# A minibinder against a peptidase S26 domain

The surface this binder covers is a stretch of β-strands with exposed aromatic side chains, bordered by loops rich in arginine. It belongs to a peptidase S26 domain-containing protein from Actinomycetota.

Target sequence: MSLLRGIQVGRGQDGVVFTTVQIIGPSMAPAMRTGDYWVVWRTKRLRPGNAVLLHHPLRPDLLIVKRLVAQPEPGWWWVEGDDPVISDDSRSFGPVSATAVVGRVTFRYYPLLRARGM

Starting binder, 70 residues: QELLEEDEPEEGVDLDDPDTRSMKSKLYKNEDGSLERTMIVKIDGEKYLAISTASEDGKDPTLEIYKIKN

Co-folded model of the target and the binder:
């Protein structure tokens, strides 16, 4: 089985509309938990409150997930993890370029079942 | 295939975002014990059927996404 049996939405210059990510680390808890698999919509349409997959500004080969909080200037985002105690984010490395954003994290596809409050 | 759950809303990470909306989902159990979730989502005005599966041990989850045409 391949994704080619699914629907291609159309292709950007990098060839796909969606990608996936496995969450590593606790900074986006409780909404996104370590071990979760989420779908990423590869879009440049960004708003405050969006959770995004982005390249770390100091280590560009590292992908991180953070929440968009504010735009201090056009083309730049202040980003924060949902857990402020443990998150390495704009509070330490400053705002990030919008061009570092891969896309918006949208929905979880694994685990298939999550008990409430657990 | 046995239906276990229906119409349970899945909270996304972006509440009230106009570009993304989760619709009702269904969770099934297959005869071999594996689980399957189907989900209809609306992203950028388009509807998608997402089908995810996991084996009994939870390794190697799979995902297929299909665009739904009206």
């Amino acid at each position: 089985m391949s994704l080619l049996r699914g629907i291609q939405v159309g292709r950007g210059q990098d060839g796909v509309v969606f990608t996936t990510v496995q969450i590593i680390g606790p900074s986006m808890a409780p909404a996104m938990r370590t071990g979760d698999y989420w779908v990423v919509w590869r879009t440049k349409r960004l708003r405050p409150g969006n959770a995004v997959l982005l390249h770390h500004p100091l280590r560009p080969d590292l992908l991180i997930v953070k929440r968009l909080v504010a735009q201090p200037e056009p083309g730049w985002w202040w980003v924060e993890g949902d857990d402020p105690v443990i998150s390495d984010d704009s509070r330490s490395f400053g705002p990030v370029s919008a061009t570092a954003v891969v896309g918006r994290v949208t929905f979880r596809y694994y685990p298939l079942l999550r008990a409430r409050g657990m | 295939q046995e239906l276990l759950e229906e119409d349970e809303p899945e909270e996304g990470v972006d509440l009230d975002d106009p570009d993304t909306r989760s619709m009702k989902s269904k969770l099934y159990k297959n005869e071999d014990g594996s689980l399957e979730r189907t989900m209809i989502v609306k992203i950028d005005g388009e509807k998608y059927l997402a089908i995810s599966t996991a084996s009994e041990d939870g390794k190697d989850p799979t995902l297929e996404i299909y665009k739904i045409k009206n």

All structures and outcomes here come from computation, and none is measured. Each mutant is compared with the parent, the best design so far, and substitutions are always in the binder.

## The sheet and the long loop

A to V at position 54 with I to Y at position 65 gets an unfavorable call for predicted binding. In the binder's fourth strand, V54 keeps alanine's contacts with target Y110 and L112. In the fifth, Y65 still meets target F18 but loses V39, so a broad, polar-tipped ring may fit here less well than isoleucine.

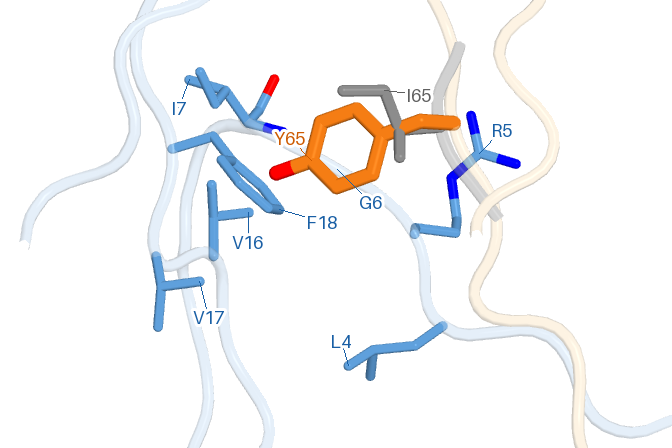
I to Y at position 65, near target G6, I7 and F18, with the old side chain gray, the new one orange and target residues blue. Each close-up shows one of several predicted models, with close polar atoms joined by dashes; the text counts only contacts that most of the models share.

G to F at position 12 with P to K at position 18 is likely an improvement. Both lie in the binder's long loop, ahead of its second strand. Glycine only grazes target T106, whereas F12 rests against target F107; K18 largely gives up proline's contact with target R47. Burying the new ring plausibly helps, though the substitutions are not tested apart. This mutant becomes the parent.

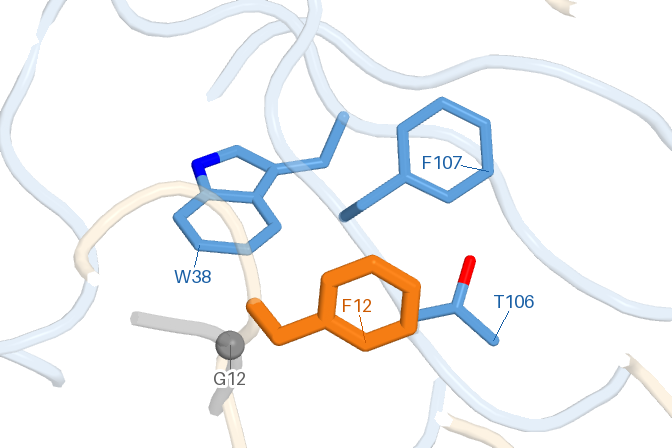
G to F at position 12, beside target W38, T106 and F107.

P to A at position 9 with D to N at position 16 renders the binder more potent in prediction. Loop position 9 makes no lasting contact either way, while N16 newly lies against target R67. The binder shifts: its F12 leaves target F107 for R108, taking over a backbone hydrogen bond from binder E11, which gains a salt bridge to target R116. The benefit may come from this rearrangement. Both substitutions carry forward into the new parent.

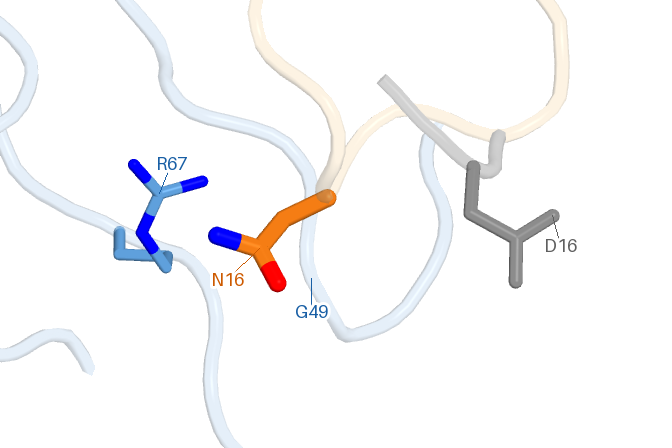
D to N at position 16, near target G49 and R67, with the old binder laid onto the new pose.

## The edges of the interface

With E to I at position 64 and I to L at position 65, predicted affinity comes out behind the parent's. In the fifth strand, I64 cannot keep glutamate's salt bridge to target R5. L65 retains target F18 but loses V39, and its backbone hydrogen bond moves from target G6 to I7. The binder shifts and its F12 leaves target R108, so the cost may extend beyond this strand.

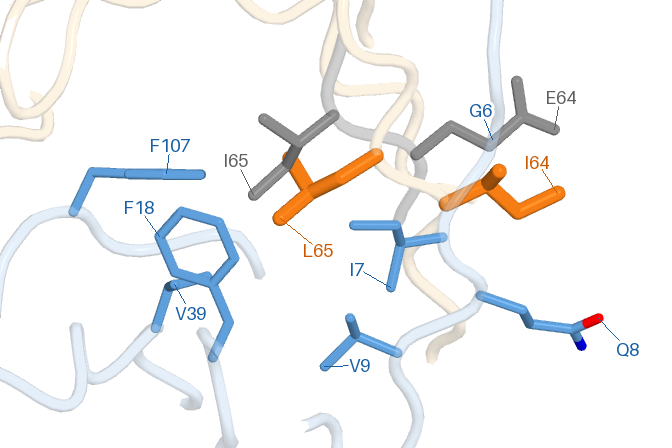
I to L at position 65 and E to I at position 64, near target G6, I7, F18 and V39.

After R to I at position 37 and P to V at position 61, predicted affinity is far lower. In the third strand, R37 both leans on target L112 and hydrogen-bonds to its backbone; isoleucine can only do the first. Loop residue V61 keeps target Y110 but trades Y37 for Y109. Binder E11 and F12 also lose their bonds to target R108, suggesting a wider loosening.

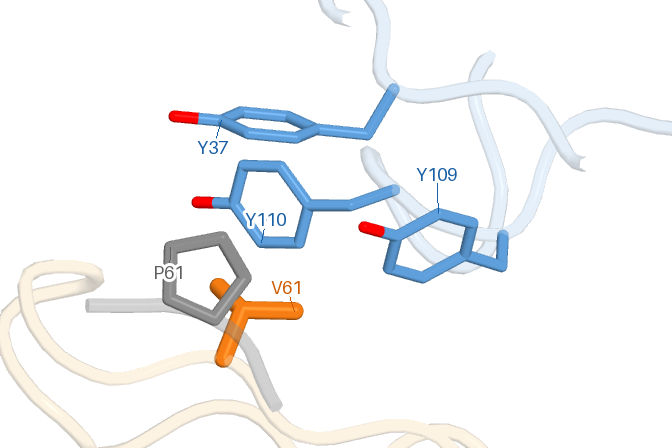
P to V at position 61, beside target Y37, Y109 and Y110.

## The long loop and its surroundings

F to S at position 12 with V to N at position 13, set against the parent, leaves the predicted advantage with the parent. Serine loses phenylalanine's packing on target R108 and L112 and its backbone bond to R108. N13 hydrogen-bonds to the backbone of target T106, which valine only brushes, and binder L15 finds hydrophobic contacts in a shifted pose. These gains apparently do not cover the losses.

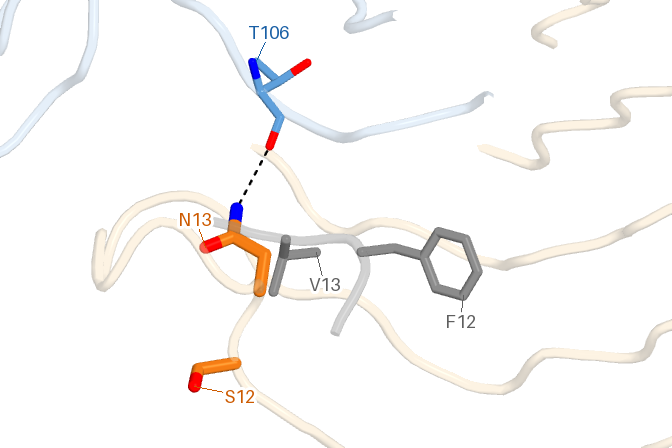
F to S at position 12 and V to N at position 13, near target T106, with the old binder laid onto the new pose.

F to H at position 12 with P to T at position 61 gets a neutral call for predicted binding. Histidine keeps the backbone bond to target R108 and replaces phenylalanine's packing with further hydrogen bonding to that arginine, perhaps an even exchange. T61 keeps target Y110 and loses Y37. Proline therefore seems dispensable, pointing suspicion toward position 37 in the earlier large drop.

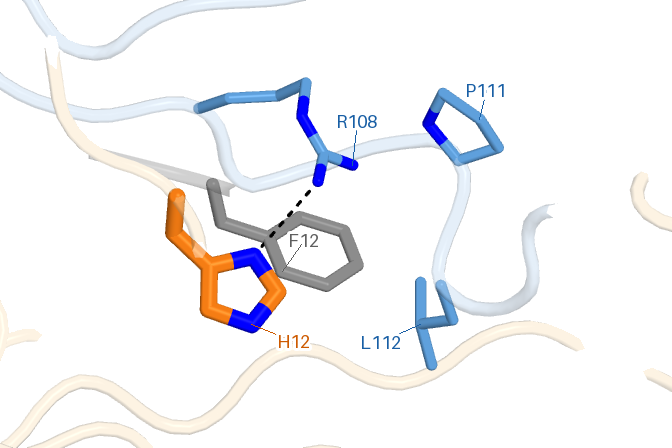
F to H at position 12, beside target R108, P111 and L112.

V to I at position 13 with K to R at position 24 is likely a wash. Isoleucine, like valine, only skims target W38, T106 and F107, and second-strand position 24 has no stable target contact either way. Binder E11 loses its salt bridge to target R116, apparently at little cost.

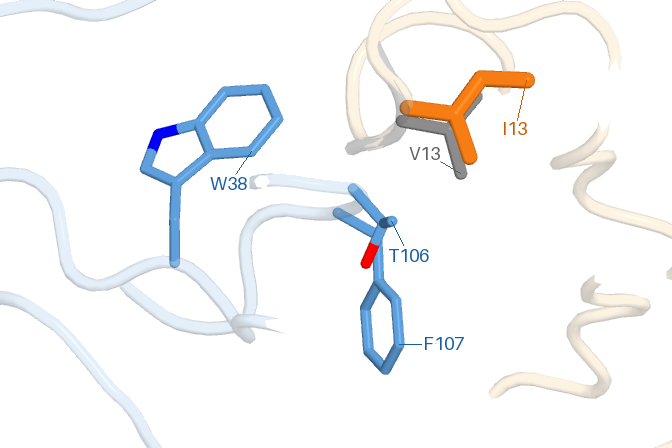
V to I at position 13, near target W38, T106 and F107.

E to S at position 11 with F to Y at position 12 is predicted to make the binder less potent. Uncharged serine loses the salt bridges to target R108 and R116. Tyrosine lies against target W38 and R108, but without phenylalanine's backbone bond or L112 contact. Binder K18 also approaches the like-charged target R47. Any of these could contribute.

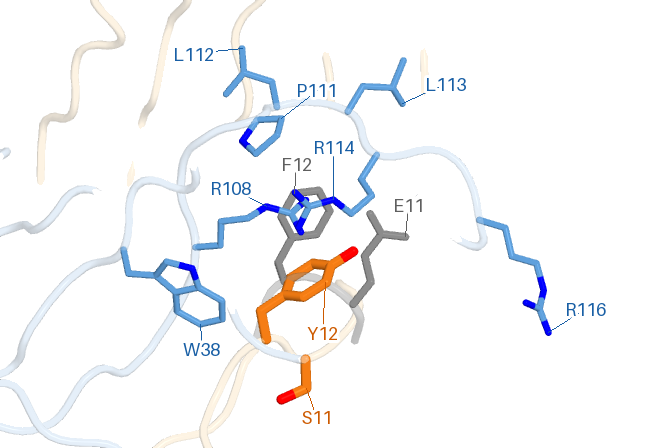
F to Y at position 12 and E to S at position 11, near target W38, R108, L112 and R116.

With D to L at position 19 and R to T at position 37, modelled affinity comes out far behind. At the loop's end, leucine forfeits aspartate's salt bridge to target R47 and scarcely reaches T106 and F107. T37 still touches target L112 but loses the hydrogen bond to its backbone, as isoleucine does. The binder shifts, and its F12 loses the backbone bond to target R108. Losing polar anchors in separate places may explain the size of the drop.

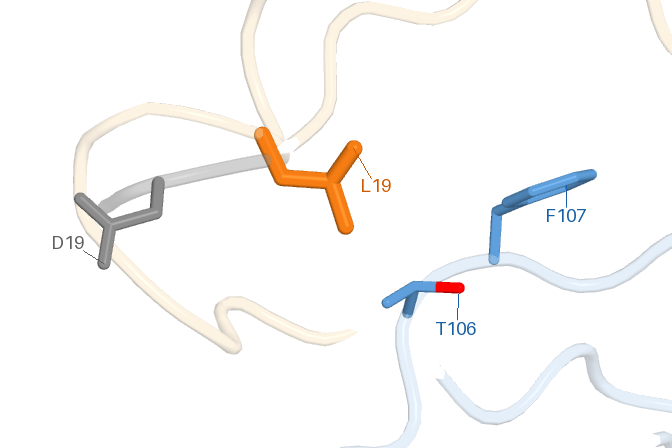
D to L at position 19, near target T106 and F107, with the old binder laid onto the new pose.

After L to P at position 15 and S to A at position 52, predicted affinity is about the same. Loop position 15 goes from no lasting contact to grazing target A31. In the fourth strand, alanine keeps serine's packing on target Y109 but lacks the hydroxyl that bonds to its backbone, so that bond appears expendable.

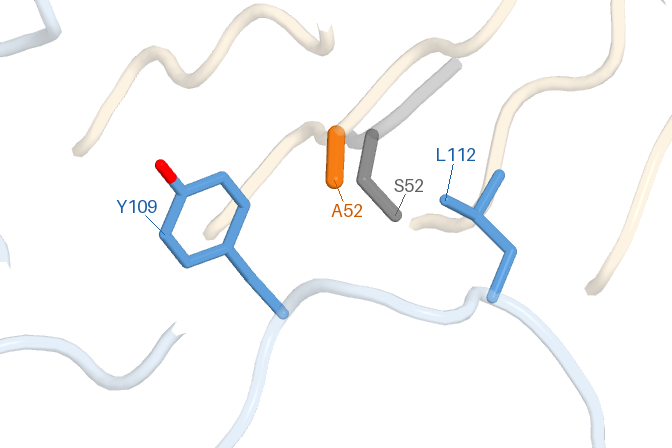
S to A at position 52, beside target Y109 and L112.

Comparing D to G at position 17 and E to M at position 46 with the parent, predicted binding favors the parent. Loop residue D17 only brushes target G49 and N50, and fourth-strand position 46 makes no lasting contact, so contacts explain little. Removing negative charge facing an arginine-rich target is one possible cause.

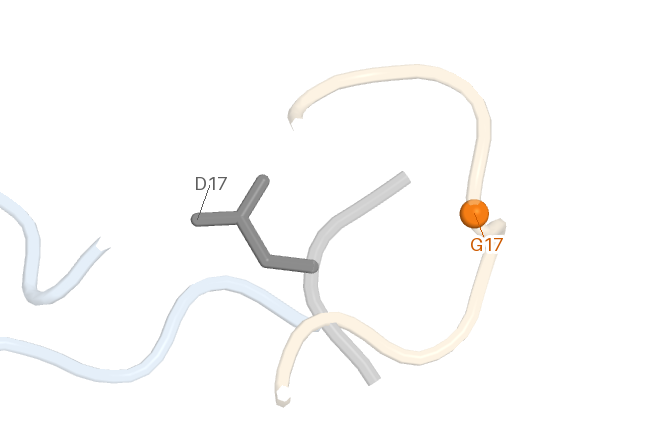
D to G at position 17, with the old binder laid onto the new pose and no target residue close enough to draw.

E to A at position 11 with F to N at position 12 draws an unfavorable prediction for binding. Alanine swaps the salt bridges to target R108 and R116 for a backbone hydrogen bond to R108. N12 gives up packing and bonds to R108 much as the tolerated histidine does, which suggests that the missing glutamate matters.

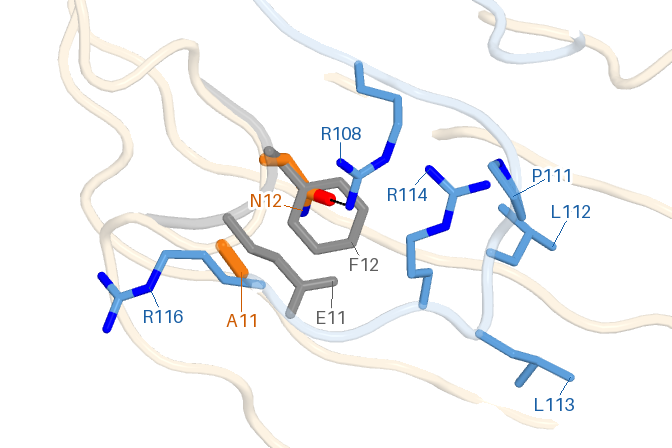
F to N at position 12 and E to A at position 11, near target R108, L112 and R116.

## Around target L112

E to Y at position 46 with A to L at position 54 is likely a wash. Y46, like glutamate, stays off the target. L54 adds target L112 to alanine's Y110 contact, but binder L27, G58 and P61 each lose contact nearby, perhaps cancelling the gain.

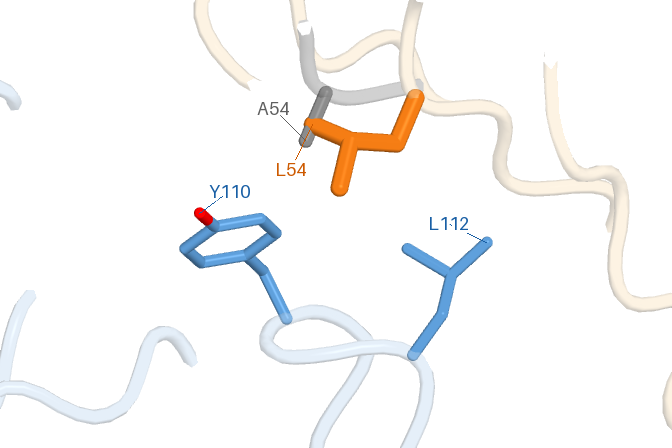
A to L at position 54, beside target Y110 and L112.

L to I at position 35 with E to Y at position 46 leaves the binder neither more nor less potent in prediction. Third-strand I35 settles against target L112, which leucine only skims, and Y46 just reaches target R45. Since E46 is again replaced without evident cost, position 17 seems the likelier source of the earlier setback.

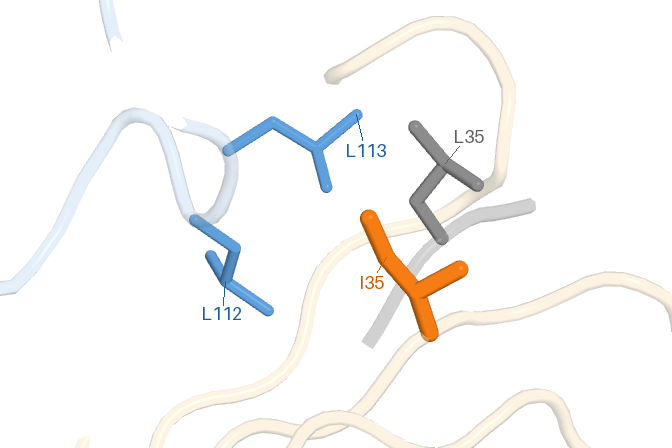
L to I at position 35, beside target L112 and L113.

## The strands and the charged rim

With D to L at position 19 and I to M at position 65, predicted affinity falls far behind the parent's. L19 trades the salt bridge to target R47 for packing on W41 and R104. Methionine adds target V9 and F107 to isoleucine's F18 and V39, but loses the backbone bond to G6. The binder shifts, and its E11 and F12 lose their bonds to target R108. Extra hydrophobic contact seemingly cannot replace these polar links.

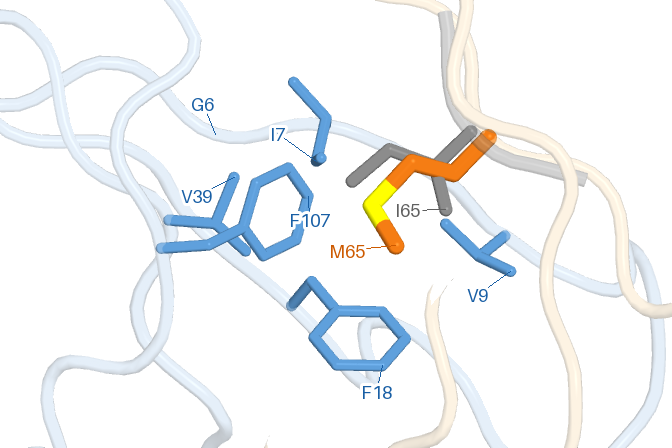
I to M at position 65, among target G6, V9, F18, V39 and F107.

After D to T at position 17 and E to V at position 36, predicted affinity is lower. T17 gains a hydrogen bond to target N50, and third-strand position 36 only grazes target L112 either way. Contacts do not explain the result, though both mutants lacking binder D17 fare worse, consistent with a role for its charge.

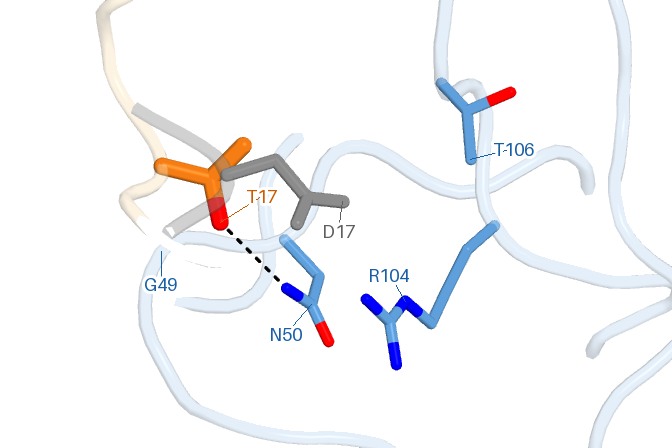
D to T at position 17, near target G49, N50, R104 and T106.

G to S at position 58 with E to M at position 64, against the parent, is a tie in predicted binding. Loop residue S58 loses glycine's backbone hydrogen bond to target Y110, and M64 loses the salt bridge to target R5. Neither link appears essential, so the earlier setback at positions 64 and 65 may owe more to 65.

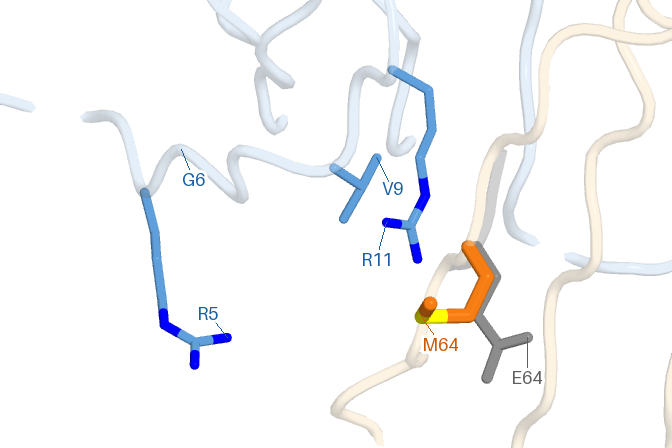
E to M at position 64, near target R5, G6, V9 and R11.

## The whole interface

The best design carries P to A at position 9, G to F at position 12, D to N at position 16 and P to K at position 18. It is predicted to bind far better than the start, with a confidently modelled interface.

Final binder: QELLEEDEAEEFVDLNDKDTRSMKSKLYKNEDGSLERTMIVKIDGEKYLAISTASEDGKDPTLEIYKIKN

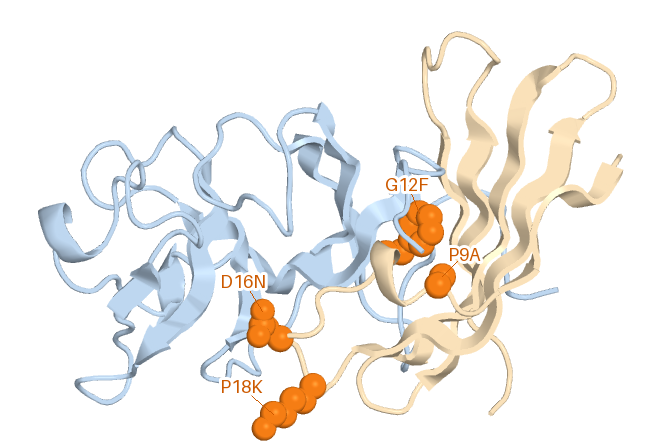
The final complex, with the target pale blue, the binder pale orange and side chains that differ from the start as orange spheres.

The predictions favor a hydrophobic sheet held by polar anchors. Binder M39, V41, I43 and A50 cover target F107, while binder L63 and a small residue at 52 meet target Y109; of these, only 52 is varied. Isoleucine is preferred at binder position 65, against target F18 and V39, since mutants with tyrosine, leucine or methionine there all fare worse.

In the binder's loop, the predictions favor acidic residues at 11 and 19, facing target R108 and R47, and aspartate at 17. Position 12 suits phenylalanine or histidine with its backbone bonded to target R108, and the favored pose places binder N16 against target R67. Binder R37 supplies a long hydrogen-bond donor to the backbone of target L112.

These assignments are inferences from paired substitutions. They argue most strongly against replacing binder D19 or R37, a feature of every large predicted drop, and against trading polar anchors for extra hydrophobic contact.